# Editing a minibinder against a jellyfish protein

A tyrosine sits among the largely nonpolar side chains of a helix in Cnidarian restricted protein, from Clytia hemisphaerica. That helix, with neighboring strands and loops, formed the site for an 82-residue helical minibinder. All structures and statements about binding here came from prediction, and none was measured.

Target sequence: MPDYARAIIHFSKSDMAVAISNASTKKEKDYRYAVVGVMTLPALFREDPKHYYGIDNTLTPRISHANPDIFDEQEFFIHLDGITIGKSRDPLTALTLMYSCYYVFNLVYPKELQSSLEFIQRFLVKIGDGSKPSGKLITAIT

Starting binder: NFEDEIDKLLKELEEAKKEVDEKKKKGKGDDSVLDFIKKLFEILKKALEKIKKSGKSSKNEKIKLRKKKNLIKLLRKIAKSQ

Predicted starting complex, target first:
Amino acid sequence: MPDYARAIIHFSKSDMAVAISNASTKKEKDYRYAVVGVMTLPALFREDPKHYYGIDNTLTPRISHANPDIFDEQEFFIHLDGITIGKSRDPLTALTLMYSCYYVFNLVYPKELQSSLEFIQRFLVKIGDGSKPSGKLITAIT
Amino acid sequence: NFEDEIDKLLKELEEAKKEVDEKKKKGKGDDSVLDFIKKLFEILKKALEKIKKSGKSSKNEKIKLRKKKNLIKLLRKIAKSQ
Repeated sequence: MPDYARAIIHFSKSDMAVAISNASTKKEKDYRYAVVGVMTLPALFREDPKHYYGIDNTLTPRISHANPDIFDEQEFFIHLDGITIGKSRDPLTALTLMYSCYYVFNLVYPKELQSSLEFIQRFLVKIGDGSKPSGKLITAIT
Repeated sequence: NFEDEIDKLLKELEEAKKEVDEKKKKGKGDDSVLDFIKKLFEILKKALEKIKKSGKSSKNEKIKLRKKKNLIKLLRKIAKSQ
């Protein structure tokens, strides 16, 4: 997961790269990479993280955080139907658990996150179904 | 046969729930991820039982079953890492 986060930072935002470089320990640096990865993954596909991050109005699975400074260690909350259903101190675990809700509850991928969720499915959690990747996903990773 | 695959997965799920319970007994007290995973296991159990009752065994149902098997493996790994 850190390798994906580094690729996303290089593609997306130099400010987040500075925040990661300012981390004082390897543990803190790895945590900041994970946070940036979660927040910026949709941008890789021209999608907006607001569709899975934040507690605004949703029936779809979402993540939020408690501490205003996202680069400080904290708890991440997993939400479904506006209800907090779990939490994790690890942002990648939170992303994986949020994603798992789509399979557990047989939810349809919202089109606003189609490529991001396919990427998580195929490369981060590796739950394949034999289908072809979407053209948007293929273009983004080639 | 397809029903045998479902029964195997239900047994694997019960084993996974026991592993979570044992992990919680040995843990330091922050069980929030393990509690969430156990809730997901209960929901997966109900979904598998529904598929078994339906009697459907099409190619699409076999693909859905394999997805659930892989998800259970993933959740077991996360639980062990806690």

Initially, the binder's second helix lay against target Ile85, Leu97, Val104 and Phe105, while its third met Thr96, Ser100, Tyr103 and Ile127. Each candidate was made from the running best and compared with it.

## Candidate 1: F36M

Binder Phe36, in the second helix, rested on target Ile85, Gly86 and Leu97. Predicted binding was stronger with methionine, and the edit was kept. Met36 retained Ile85 and Leu97 and exchanged Gly86 for target Ile78. A flexible nonpolar chain probably followed this surface better than a rigid ring.

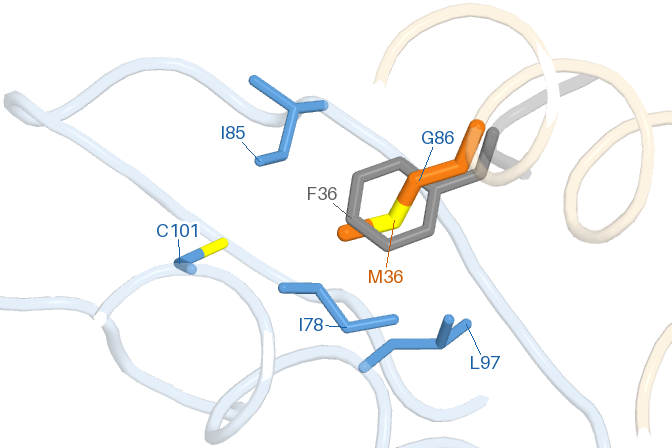
F36M is shown with the old side chain in gray, the new one in orange, and target residues including Ile78, Ile85 and Leu97 in blue. The close-ups each come from a single predicted structure, whose polar contacts are dashed; only those that persist from model to model count as bonds in the text.

## Candidate 2: A79L

Binder Ala79, in the third helix, had no consistent contact with the target. Leucine lowered predicted affinity and was discarded. The complex could not be modelled with confidence, and the contacts offered no explanation.

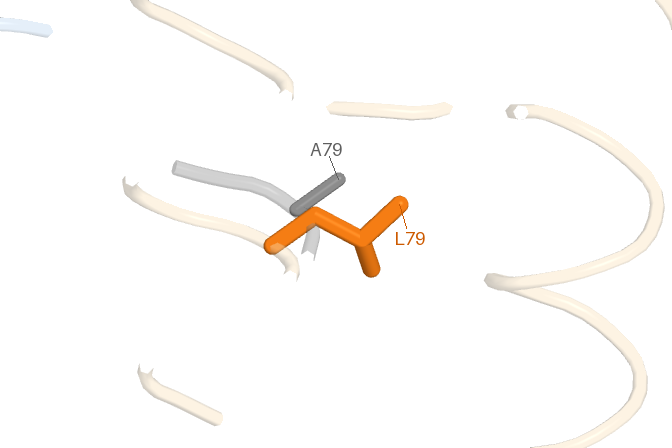
A79L is shown, with no target residue near enough to draw.

## Candidate 3: V33T/I78P

Binder Val33 sat against target Ser88 and Thr93, and binder Ile78 against target Thr96. Editing both was computed to be highly unfavorable, and no reliable pose emerged. Threonine adds polarity and proline disrupts helical hydrogen bonding, so either could have been responsible.

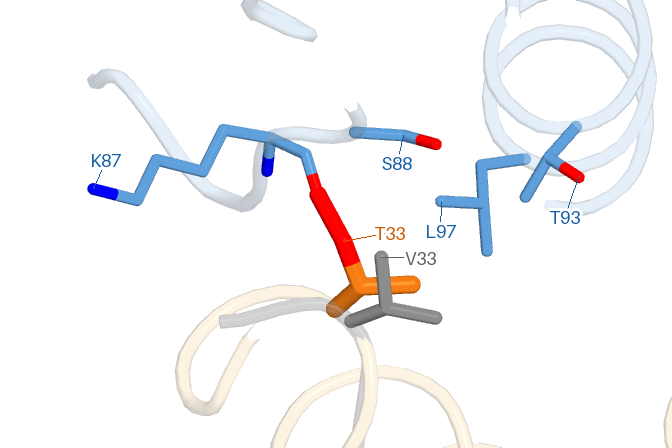
V33T is shown near target Lys87, Ser88, Thr93 and Leu97.

## Candidate 4: M36I

Binder Met36 touched target Ile78, Ile85 and Leu97. With isoleucine, predicted binding was weaker and the placement uncertain, so methionine stayed. Both are nonpolar, which suggested that shape mattered: isoleucine branches near the backbone and reaches less far.

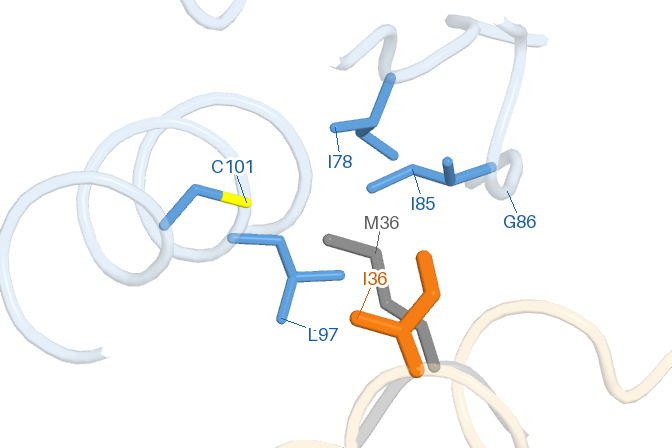
M36I is shown beside target Ile78, Ile85 and Leu97.

## Candidate 5: S32E/L44F

In the binder's second helix, Ser32 lay against target Lys87 and hydrogen-bonded to its backbone, while Leu44 met target Val104. Predicted affinity was much lower for the pair, which had no dependable pose. Losing the hydrogen bond or crowding Val104 with a ring might have contributed, but the effects were not separated.

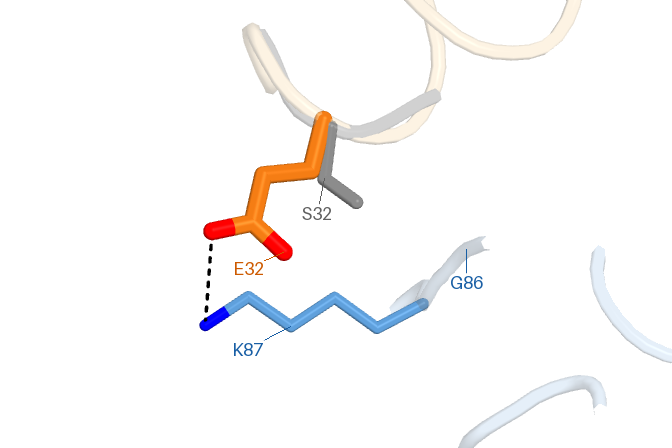
S32E is shown next to target Gly86 and Lys87.

## Candidate 6: D30V

Binder Asp30, in the loop before the second helix, grazed target Lys87, Ser88 and Arg89 and lay near the like-charged Glu75. Valine sharply reduced predicted binding and left the pose unsettled. The carboxylate may have suited the two basic neighbors despite the nearby acid, or aspartate may have supported the loop's shape.

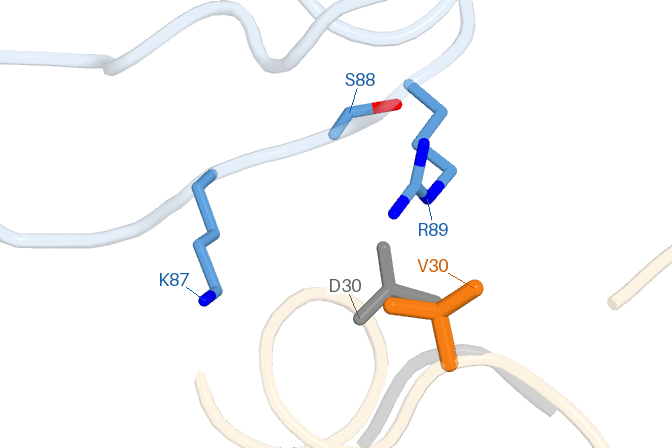
D30V, overlaid on the earlier design's pose, is shown near target Lys87, Ser88 and Arg89.

## Candidate 7: L75I/K77H

In the binder's third helix, Leu75 brushed target Leu97 and Ser100, and Lys77 skirted the target stretch from Ile127 to Gly130. Together the edits made predicted binding far weaker, with no trustworthy complex. Such light contacts did not account for so large a loss.

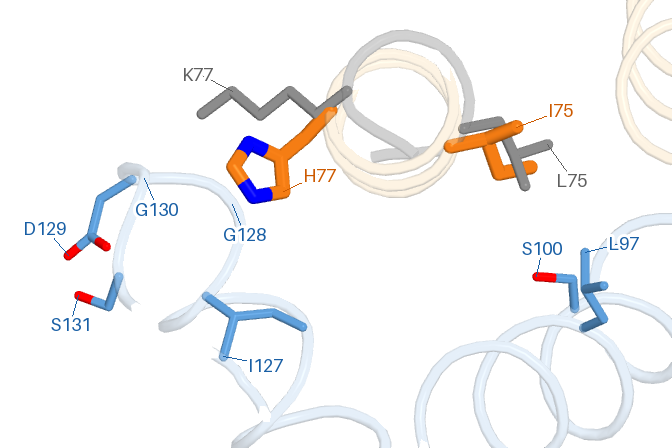
L75I/K77H is shown with target Leu97, Ser100 and Ile127 through Ser131.

## Candidate 8: V33T/M36Q

Binder Val33 contacted target Ser88 and Thr93, and binder Met36 occupied the patch of target Ile78, Ile85 and Leu97. Predicted affinity fell steeply, and the binder could not be placed reliably. Both edits roughly preserved size while adding polar groups, which may have lacked partners once buried. Neither was tested alone.

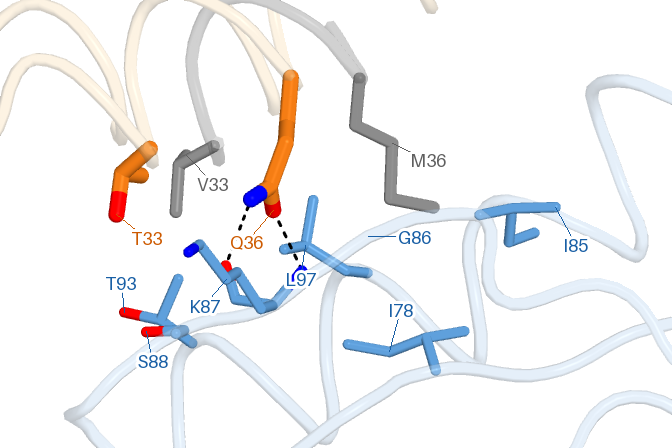
V33T/M36Q is shown with target Ile78, Ile85, Ser88, Thr93 and Leu97.

## Candidate 9: V33Y

Binder Val33 fitted beside target Ser88 and Thr93. Tyrosine there was computed to be strongly unfavorable and yielded no credible pose. The ring was probably too bulky for a space that accommodated valine.

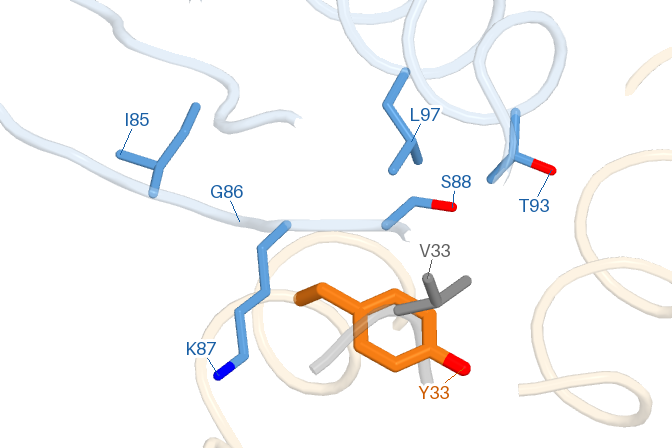
V33Y is shown among target Ile85, Ser88, Thr93 and Leu97.

## Candidate 10: M36E

Binder Met36 lay among target Ile78, Ile85 and Leu97. Glutamate greatly reduced predicted binding, and the arrangement became uncertain. Burying a charge against hydrocarbon likely cost hydration without compensation. Taken together, the variants here pointed to a preference for a long, flexible, nonpolar chain.

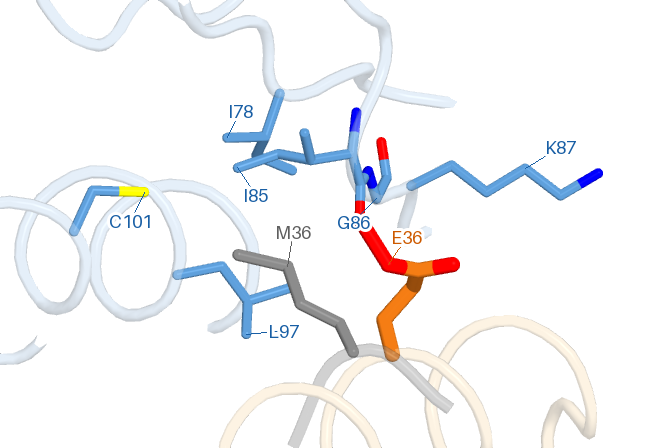
M36E is shown facing target Ile78, Ile85 and Leu97.

## Candidate 11: L74R

Binder Leu74, in the third helix, pressed against target Thr96, Leu124 and Ile127. Predicted affinity was far lower with arginine, and no firm pose was found. A long, charged side chain presumably suited these mostly nonpolar neighbors poorly.

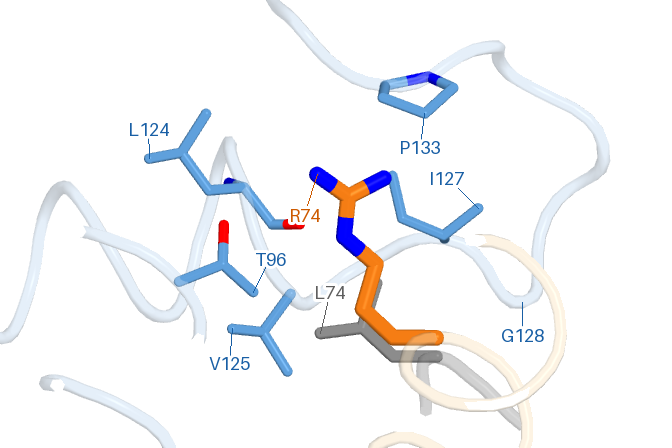
L74R is shown near target Thr96, Leu124, Val125 and Ile127.

## Candidate 12: I43V/L74I

Binder Ile43 touched target Val104 and Phe105, and binder Leu74 touched target Thr96, Leu124 and Ile127. Predicted binding improved, making this the running best. Val43 kept both partners with a smaller side chain, while Ile74 now leaned on target Val125. Refitting while staying nonpolar may have helped, though neither edit could be credited individually.

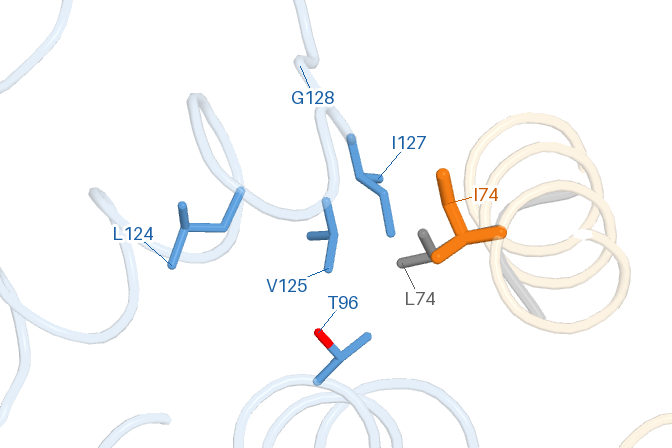
L74I is shown alongside target Thr96, Leu124, Val125 and Ile127.

## Candidate 13: S32D/K39M

Binder Ser32 hydrogen-bonded to the backbone of target Lys87, whereas binder Lys39, farther along the second helix, had no regular partner. The pair was computed to be favorable and was carried forward.

Asp32 traded the hydrogen bond for a salt bridge with Lys87, although it lay near target Glu75. Met39 reached target Ile85. Elsewhere, binder Asp30 was no longer close to Glu75, and binder Val33 lost a contact with target Leu97. The gain could have come from charge pairing, added nonpolar contact or both. Evidently an acid was tolerated at position 32, so charge alone was an unlikely explanation for candidate 5.

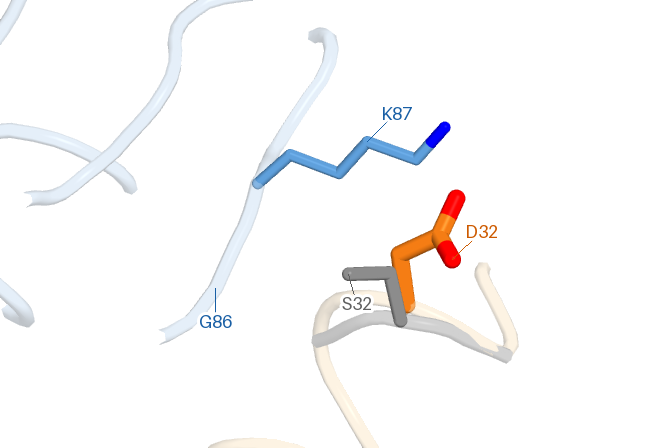
S32D is shown beside target Gly86 and Lys87.

## Candidate 14: K17I/N70I

Binder Lys17, in the first helix, made no lasting target contact, and binder Asn70, in the third, rested on target Ile127. Predicted affinity was higher, and both edits were retained. Ile17 remained without a partner, Ile70 only grazed target Val125, and binder Asp30 gained a salt bridge with target Arg89. The benefit may have been indirect, since the edited residues' contacts explained little.

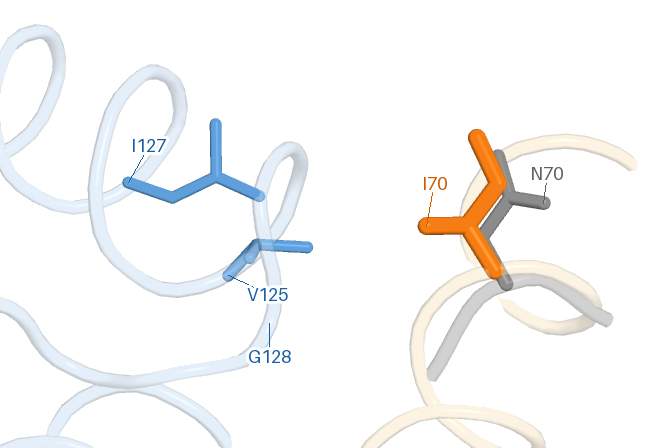
N70I is shown with target Val125, Ile127 and Gly128.

## Candidate 15: K64R/K67R

In the binder's third helix, Lys64 brushed target Asn106 and Lys67 lay on target Tyr103. Predicted binding was essentially unchanged, so the running best kept its lysines. The arginines made the same contacts, as might be expected when one long, positive side chain replaces another.

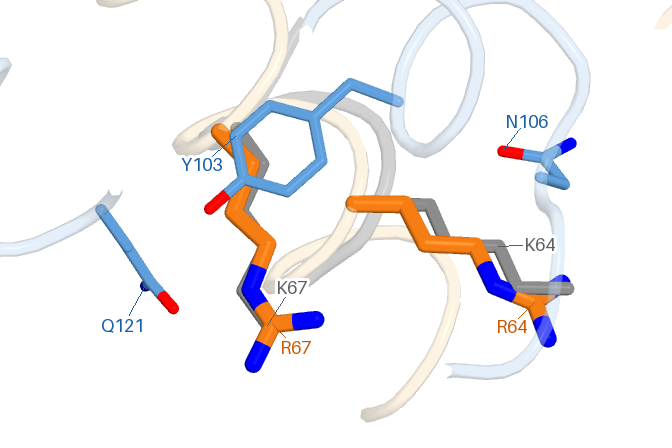
K64R/K67R is shown near target Tyr103, Asn106 and Gln121.

## Candidate 16: L71G

Binder Leu71, in the third helix, sat against target Ser100. Glycine gave stronger predicted binding and was adopted.

The pose shifted, with Gly71 just skimming target Tyr103 and Val104. Binder Asp30 gained a hydrogen bond to the backbone of target Arg89, and binder Val33 regained target Leu97. Binder Lys67 formed a hydrogen bond to target Asn106 as binder Lys68 lost one, and binder Leu40 and Val43 left target Val104. Glycine usually destabilizes helices, but removing the side chain here may have let the binder settle into a better fit.

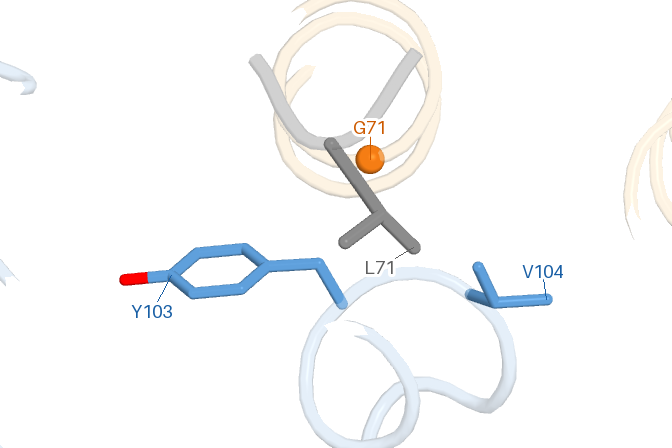
L71G is shown near target Tyr103 and Val104, with the old binder overlaid on the new pose.

## The final design

Candidate 16 was the overall best, carrying K17I, S32D, F36M, K39M, I43V, N70I, L71G and L74I. Its interface was modelled confidently, and its predicted binding was far stronger than the starting binder's.

Final binder: NFEDEIDKLLKELEEAIKEVDEKKKKGKGDDDVLDMIKMLFEVLKKALEKIKKSGKSSKNEKIKLRKKKIGIKILRKIAKSQ

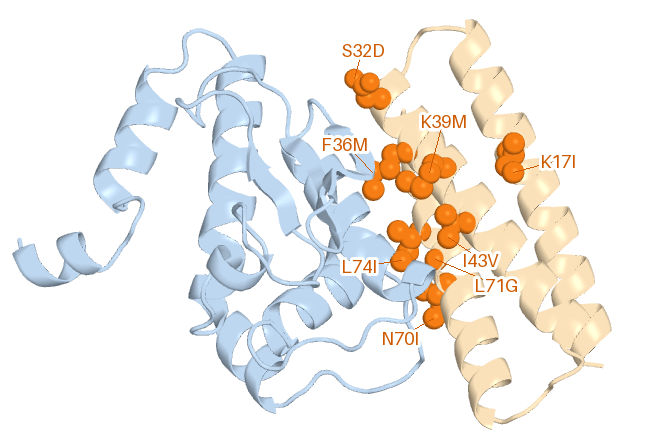
The whole final complex is shown with the target in pale blue, the binder in pale orange and side chains that differ from the start as orange spheres.

## What this target wants from a binder

The predictions favored a nonpolar core on two binder helices. On the second, position 36 did best with methionine against target Ile78, Ile85 and Leu97, and position 33 with a compact valine against Ser88, Thr93 and Leu97. Binder Leu40, Val43 and Leu44 covered target Val104 and Phe105.

On the third helix, binder Ile70 and Ile74 ended up against target Tyr103 and Ile127, with Ile74 also meeting Tyr99 and Ser100. Binder Leu75 and Ile78 covered target Ser100, Thr96 and Leu97. Between them, position 71 was better served by glycine than leucine.

Polar contacts lined the edges. Binder Asp30 paired with target Arg89, and binder Asp32 lay against target Lys87, though its salt bridge was absent from the final model. Binder Lys67 hydrogen-bonded to target Asn106, and binder Lys68 and Lys77 to the backbone of target Val104 and Val125, respectively.

The predictions disfavored glutamate or isoleucine at binder position 36, arginine at 74, tyrosine at 33, valine at 30 and leucine at 79. Polar replacements at 33, proline at 78, S32E/L44F and L75I/K77H also warrant caution, although their predicted losses came only from paired edits.